A phenylalanine in a loop between helices is the landmark of this site on the COX assembly mitochondrial protein from Saccharomycetaceae. Beside it lie other nonpolar side chains, with several lysines and arginines nearby. The binder is a helical miniprotein of 93 residues.

Target sequence: MSEGVERSTDASKHRTRLPLWALSPREEQKARSNLKDYTYEQCHDYVEAMANCAREHGIKVFPACDVQRQKMKDCLLFYQLDDKYLDHQRDLIILQKIEKLESQLNKKKEGSL

Starting binder: GYIDELKAFQKEFTNTFVAFLLRPRDKKTISKFKSLLAKMKKMAPELKERIESGELEDELSEEEMEELKELATLMNSGNAPLVEIFELLVGNQ

In silico complex, binder last:
């Protein structure tokens, strides 16, 4: 009763010798990119406040917007400097890999010649 | 004139920074801001030198000269917080 989807012999198959929890360099770069997206989402209100302040003051943006700048900077650094947030993004990629493999298995079952 | 061109440049610099804040992954905006920053780094010391030489004092009013000095200060130092934020969001990739 083999449900394997392992008929591929290409380079991607060779990479699957690594455990599912091990990330490739491309996946590590994706995790860091996702962390930036997450950080921006968490700091959205501060980013929007800084943008609105800059738009209002034009070329006089500093010192007028120094408070908004500092609050935004502190928020961005909070999420980018603590390794637990990067580790969480790595875990999400691992979960996505598992979900993708399960979806491919189900699709092969439905398309059984 | 010269002052109007510098004001237009600074306005574009600030506006591009705001666009970057709202869409920080937009490659066109990132590239545009890097180009404006490179231009500012060339323009700022040249403007400061021209002001300090006194070559413009006979050609500009006292009001125009004060505006020019304010722009020079902004381009040489006052924009630094914008550059810091930009580099934080882009340079930590």
């Amino acid at each position: 009763m083999s449900e394997g989807v392992e008929r591929s012999t290409d380079a991607s198959k060779h990479r699957t010798r690594l455990p599912l929890w091990a990330l490739s360099p491309r996946e590590e770069q994706k995790a860091r990119s996702n962390l930036k997206d997450y950080t921006y989402e968490q700091c959205h209100d501060y980013v929007e406040a800084m943008a609105n302040c800059a738009r209002e003051h034009g070329i006089k943006v500093f010192p007028a917007c120094d408070v908004q700048r500092q609050k935004m900077k502190d928020c961005l650094l909070f999420y980018q400097l603590d390794d637990k947030y990067l580790d969480h993004q790595r875990d999400l990629i691992i979960l996505q890999k598992i979900e993708k493999l399960e979806s491919q298995l189900n699709k092969k079952k439905e398309g059984s010649l | 004139g010269y002052i109007d061109e510098l004001k237009a440049f600074q306005k574009e610099f600030t506006n591009t920074f705001v666009a970057f804040l709202l869409r920080p992954r937009d490659k066109k905006t990132i590239s545009k801001f890097k180009s404006l920053l490179a231009k500012m780094k060339k323009m700022a010391p040249e403007l400061k030198e021209r002001i300090e030489s006194g070559e413009l004092e006979d050609e500009l009013s006292e009001e125009e000269m004060e505006e020019l000095k304010e722009l020079a200060t902004l381009m040489n130092s006052g924009n630094a917080p914008l550059v810091e934020i930009f580099e934080l969001l882009v340079g930590n990739q």

All structures and binding effects here come from a prediction model, with none measured at the bench. Each mutant is built on and compared with the template, meaning the best design so far.

## Mutant 1: L21F

L21F is predicted to be deleterious. On binder helix 1, L21 nestles among the target's V47, M50, A51 and M72, and its backbone hydrogen-bonds to Y40. With phenylalanine the binder cannot be placed reliably, perhaps because the rigid ring fits this pocket poorly.

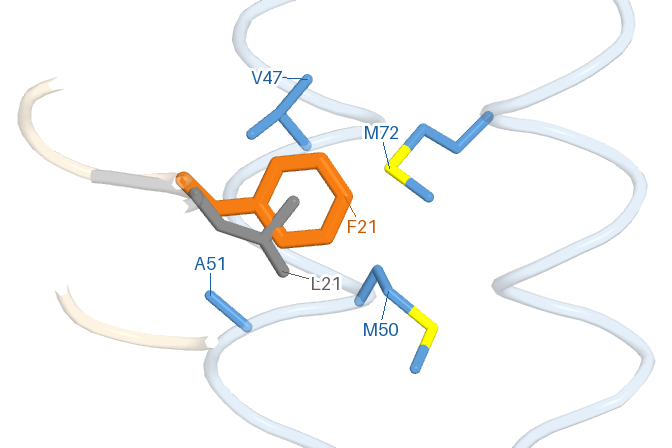
L21F with target V47, M50, A51 and M72, showing the old side chain in gray, the new in orange and the target residues in blue. Dashes in these pictures mark polar contacts in a single prediction; the description keeps to bonds found in a majority of the models.

## Mutant 2: Q93E

The prediction for Q93E is neutral. The binder's last residue rests against target K36 as glutamine, but finds no lasting partner as glutamate, despite the complementary charge. That contact seems dispensable.

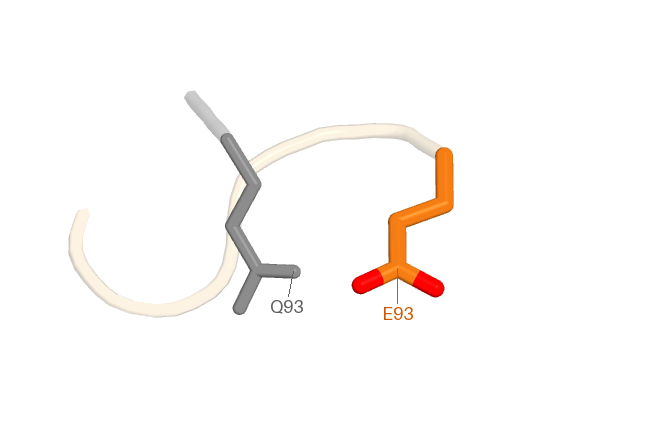
Q93E, with the old binder overlaid on the new pose and no target residue near enough to draw.

## Mutant 3: V90E

V90E also comes out neutral. This helix 5 position goes from grazing target K36 to forming a salt bridge with it. Meanwhile binder P81 and I85 lose contact with target F62 and R69, respectively, which may cancel any gain.

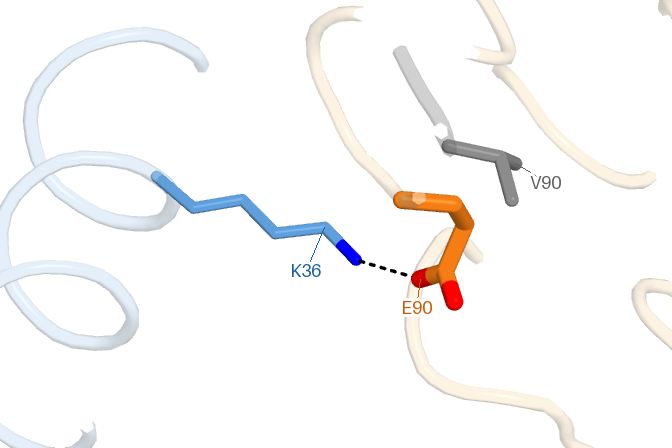
V90E beside target K36.

## Mutant 4: L21A, L89I and Q93Y

Together, L21A, L89I and Q93Y are predicted to be deleterious. Alanine hardly reaches target Y40 and V47. Binder I89 still meets target L76 but lacks the backbone hydrogen bond to K36, while the new tyrosine touches K36 and hydrogen-bonds to target Q80. The emptied pocket is a plausible cause, although the mutations cannot be judged separately.

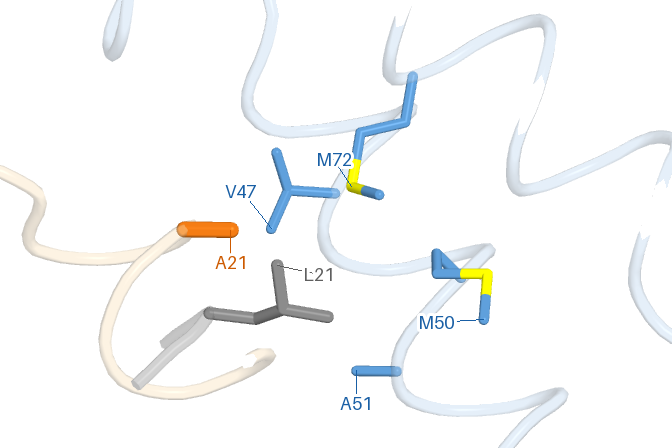
L21A with target V47, M50, A51 and M72.

## Mutant 5: L21I

L21I is predicted to be neutral, so leucine stays. Isoleucine reaches the same target residues, V47, M50, A51 and M72, though the backbone bond to Y40 goes. The pocket apparently accepts another aliphatic side chain of the same size.

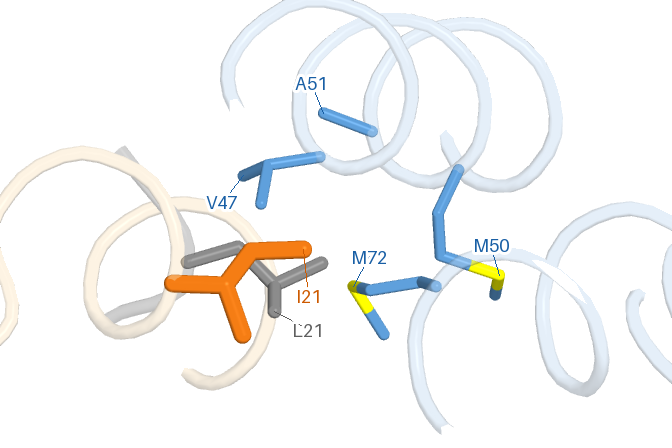
L21I among target V47, M50, A51 and M72.

## Mutant 6: L21W

For L21W, the predicted effect is strongly deleterious. Leucine's pocket contacts give way to a complex with no dependable arrangement. As with phenylalanine, aromatic bulk is the likely problem.

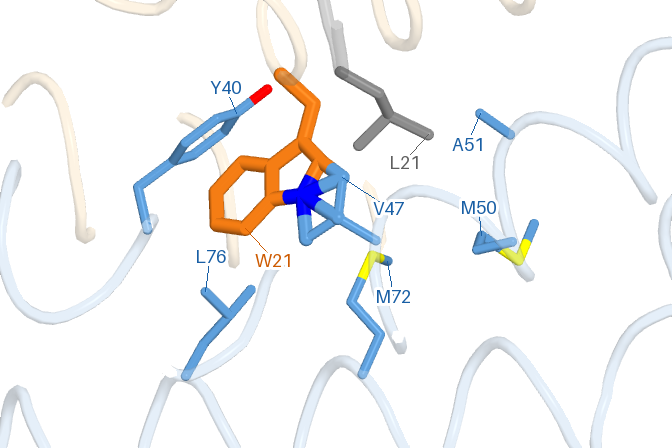
L21W with target Y40, V47, M50, A51, M72 and L76.

## Mutant 7: G78P, L82K and L88M

Combining G78P, L82K and L88M is predicted to be strongly beneficial, and this becomes the template. In a binder loop, proline gives up glycine's faint contact with target F62. On helix 5, K82 keeps target F62 but loses V61, and M88 keeps target L76 while trading L77 for K73.

Over on helix 1, binder F9 now meets target I59, and binder F13 meets G58 and I59. Proline restricts the backbone where glycine leaves it flexible, so it may settle the helices against the target loop. This mutant alone cannot assign the credit.

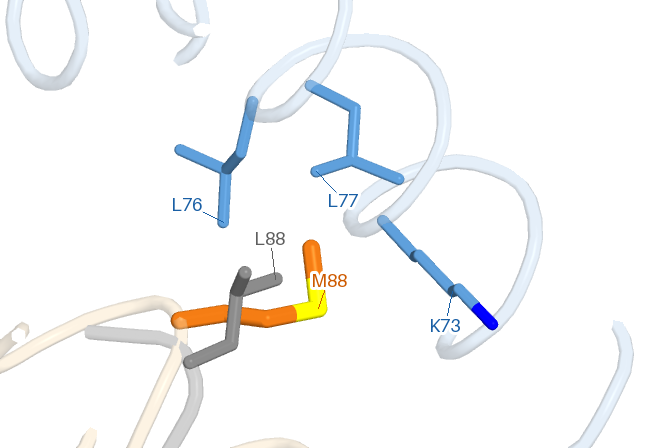
L88M with target K73, L76 and L77.

## Mutant 8: V18M

V18M is deleterious in the prediction. Valine on helix 1 lies against target A54 and R55, whereas methionine keeps only R55. Helix 5 gains some contacts, but binder F17 and P81 leave target F62, and binder L22 leaves A51. A short side chain probably lets the helices approach more closely.

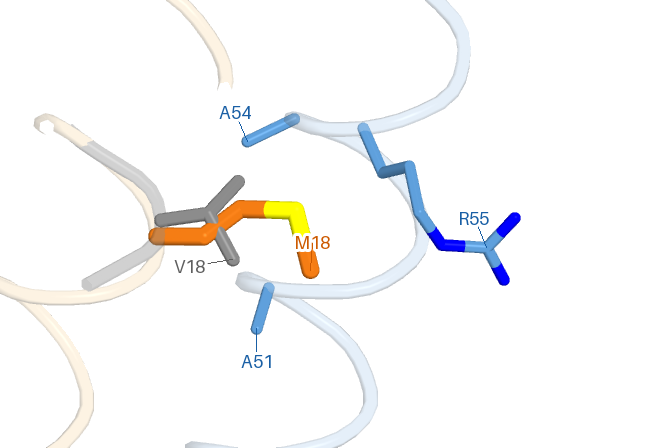
V18M facing target A51, A54 and R55.

## Mutant 9: G91W

No real change is predicted for G91W. Glycine and tryptophan alike only skim target K36 from the binder's tail, so the extra bulk seems to go unused.

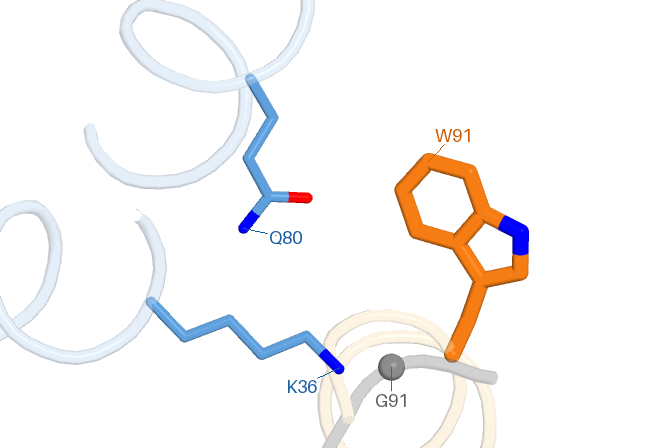
G91W near target K36 and Q80.

## Mutant 10: P24D

P24D is predicted to be deleterious. The loop proline leans on target Y40, while aspartate holds no consistent contact. Hydrogen bonds from binder L21 to target Y40 and binder R25 to target S33 also disappear, as does binder V18's contact with A54. Proline likely both shapes this loop and offers the tyrosine ring a nonpolar surface.

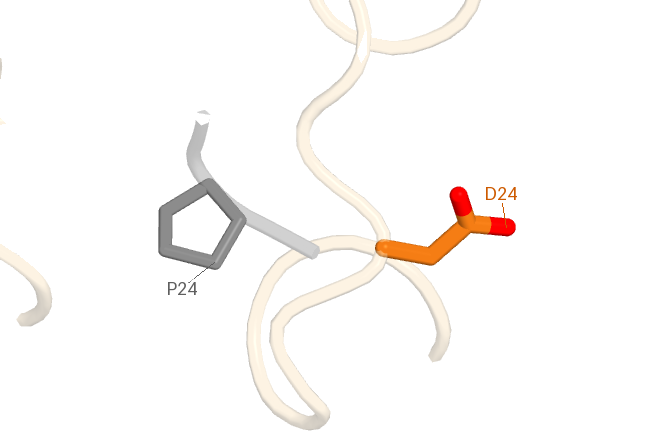
P24D, with the old binder superimposed on the new pose and no target residue within drawing range.

## Mutant 11: L21W

On the current template, L21W is again predicted to be strongly deleterious. Leucine here touches target M50, A51 and M72, and tryptophan leaves the binder's placement uncertain. The intervening mutations do not appear to have made room for it.

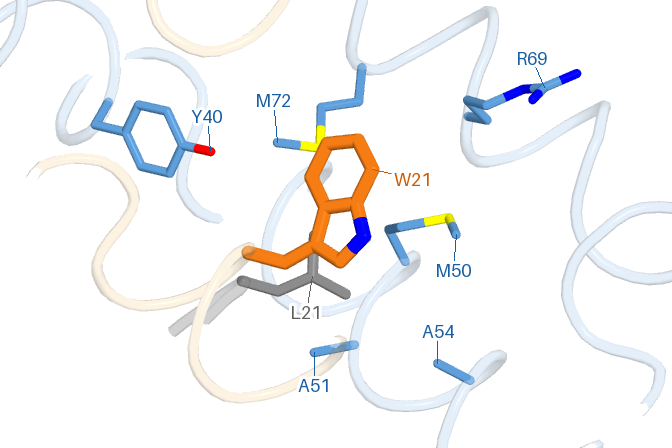
L21W with target Y40, M50, A51, A54, R69 and M72.

## Mutant 12: Q10W

Q10W has a strongly deleterious predicted effect. Tryptophan on helix 1 presses against target I59, which glutamine only brushes. However, binder F9 loses I59, and binder F13 loses G58 and I59. The large ring seems to win its contact by displacing more useful neighbors.

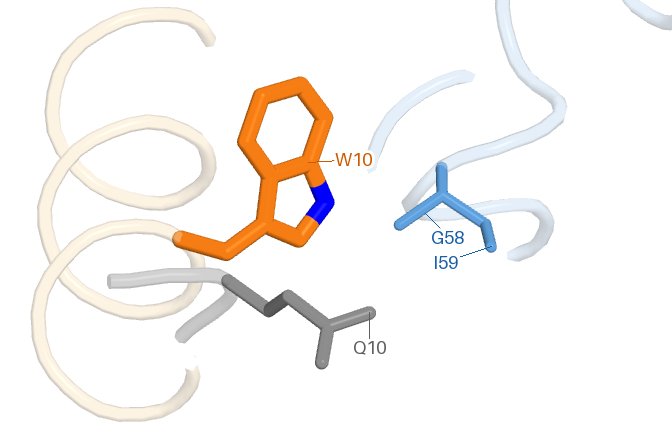
Q10W beside target G58 and I59.

## Mutant 13: M88L

The reversion M88L is predicted to be beneficial and joins the template. Methionine contacts target K73 and L76; leucine contacts K73 and L77 and adds a backbone hydrogen bond to K36. Its shorter, branched side chain may seat the end of helix 5 better.

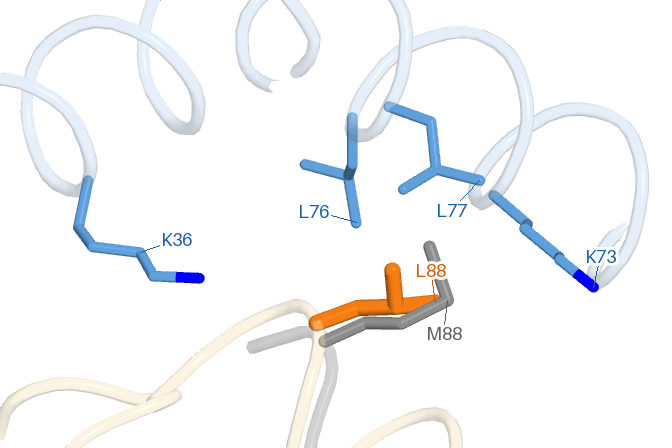
M88L with target K36, K73, L76 and L77.

## Mutant 14: L74R

L74R is neutral in the model and is not kept. On helix 4, arginine retains leucine's contact with target K60 and adds I59. Its nonpolar stem can presumably stand in for leucine, with little to gain from a positive charge beside a lysine.

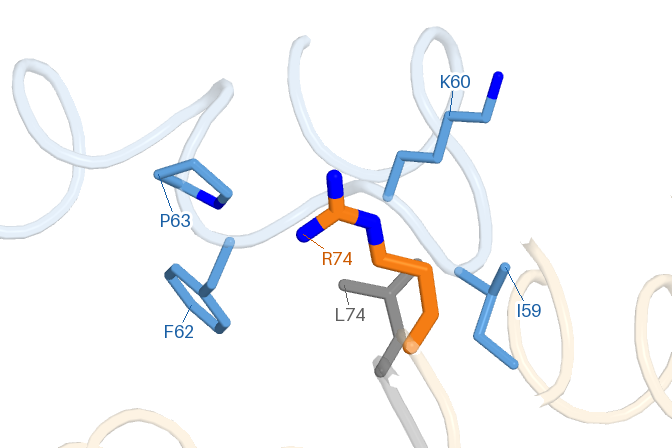
L74R with target I59, K60, F62 and P63.

## Mutant 15: L88F

A deleterious effect is predicted for L88F. Phenylalanine maintains none of leucine's interactions with target K36, K73 and L77. Farther away, binder F13 loses target G58 and V61, and binder L22 loses its backbone bond to Y40, suggesting that the ring shifts the whole binder.

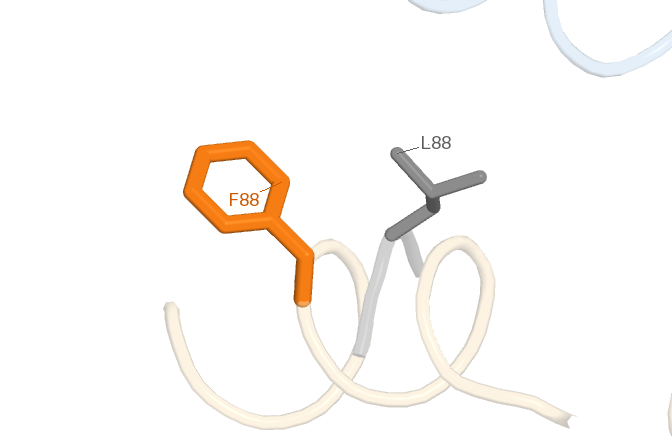
L88F, with the old binder overlaid on the new pose and no target residue close enough to show.

## Mutant 16: K82L

Reverting K82L is predicted to be beneficial, making this the new template. Both side chains touch target F62, but leucine is probably the better partner for a nonpolar patch with basic neighbors. Binder L21 regains target V47, binder R25 bonds to the S33 backbone, and binder E70 reaches K60. Some contacts lapse, including the L21 backbone bond to target Y40.

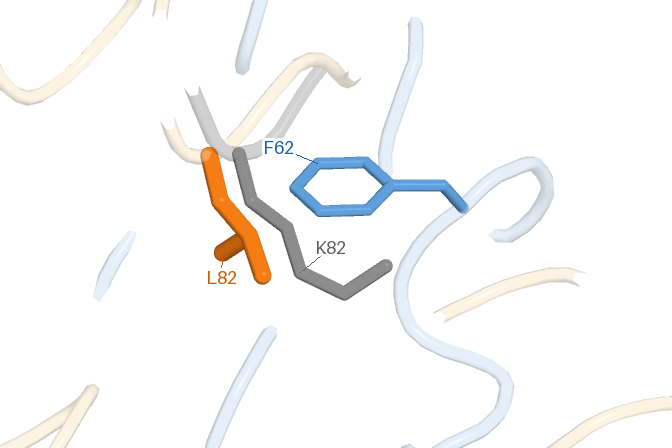
K82L against target F62.

## Mutant 17: L21Y

L21Y is predicted to be strongly deleterious. Tyrosine keeps target V47, M50 and A51 and adds M72. Changes elsewhere are mixed, with losses between binder L74 and target I59 and between binder I85 and target F62. The contacts do not explain so large a drop, but it matches the other aromatics tried here.

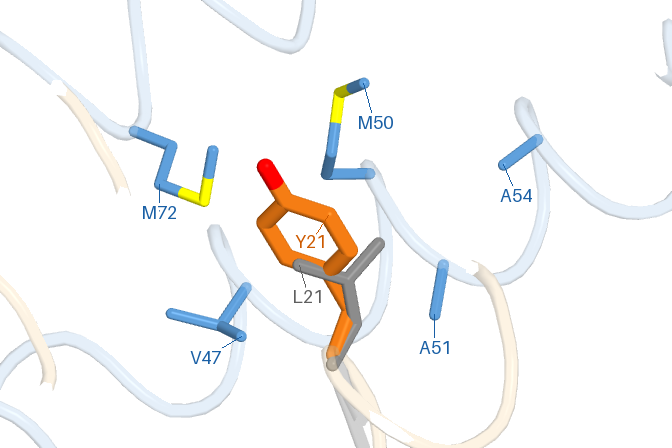
L21Y with target V47, M50, A51, A54 and M72.

## The final design

The best design is mutant 16: GYIDELKAFQKEFTNTFVAFLLRPRDKKTISKFKSLLAKMKKMAPELKERIESGELEDELSEEEMEELKELATLMNSPNAPLVEIFELLVGNQ

It is predicted to bind far better than the starting binder. With positions 82 and 88 back to leucine, G78P is the only difference, which isolates it as the source of the gain. P78 has no persistent contact with the target, so it probably acts through the binder's shape or rigidity. Consistent with that, binder F13, F17, E70 and L71 now engage the target loop.

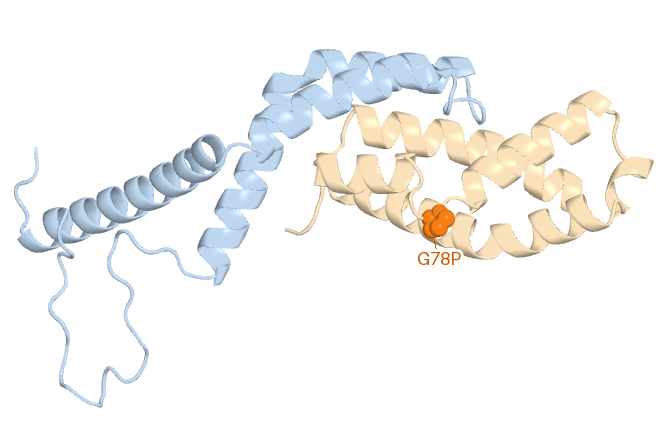
The final complex, with the target in pale blue, the binder in pale orange and the side chain changed by G78P as orange spheres.

## What this target wants

The predictions favor a closely fitted nonpolar face. On binder helix 1, that means leucine or isoleucine at 21 for the pocket around target V47, M50 and A51, and a compact valine at 18. Binder F13 and F17 cover the target loop from G58 to F62. On helix 5, leucine is preferred at 82 against target F62 and at 88 against K73, L76 and L77, with binder P81 and I85 alongside.

Proline is favored in the binder's loops, at 24 against target Y40 and at 78 for its apparent structural role. Salt bridges from binder R25 to target D37 and from binder E84 to target R69 and K73 complete the modelled interface, though neither position is tested by mutation.

The predictions argue against aromatics at 21 or 88, tryptophan at 10, methionine at 18 and aspartate at 24, and show little to gain from the changes tried at 74, 90, 91 and 93. They favor keeping the whole face seated over adding any one contact.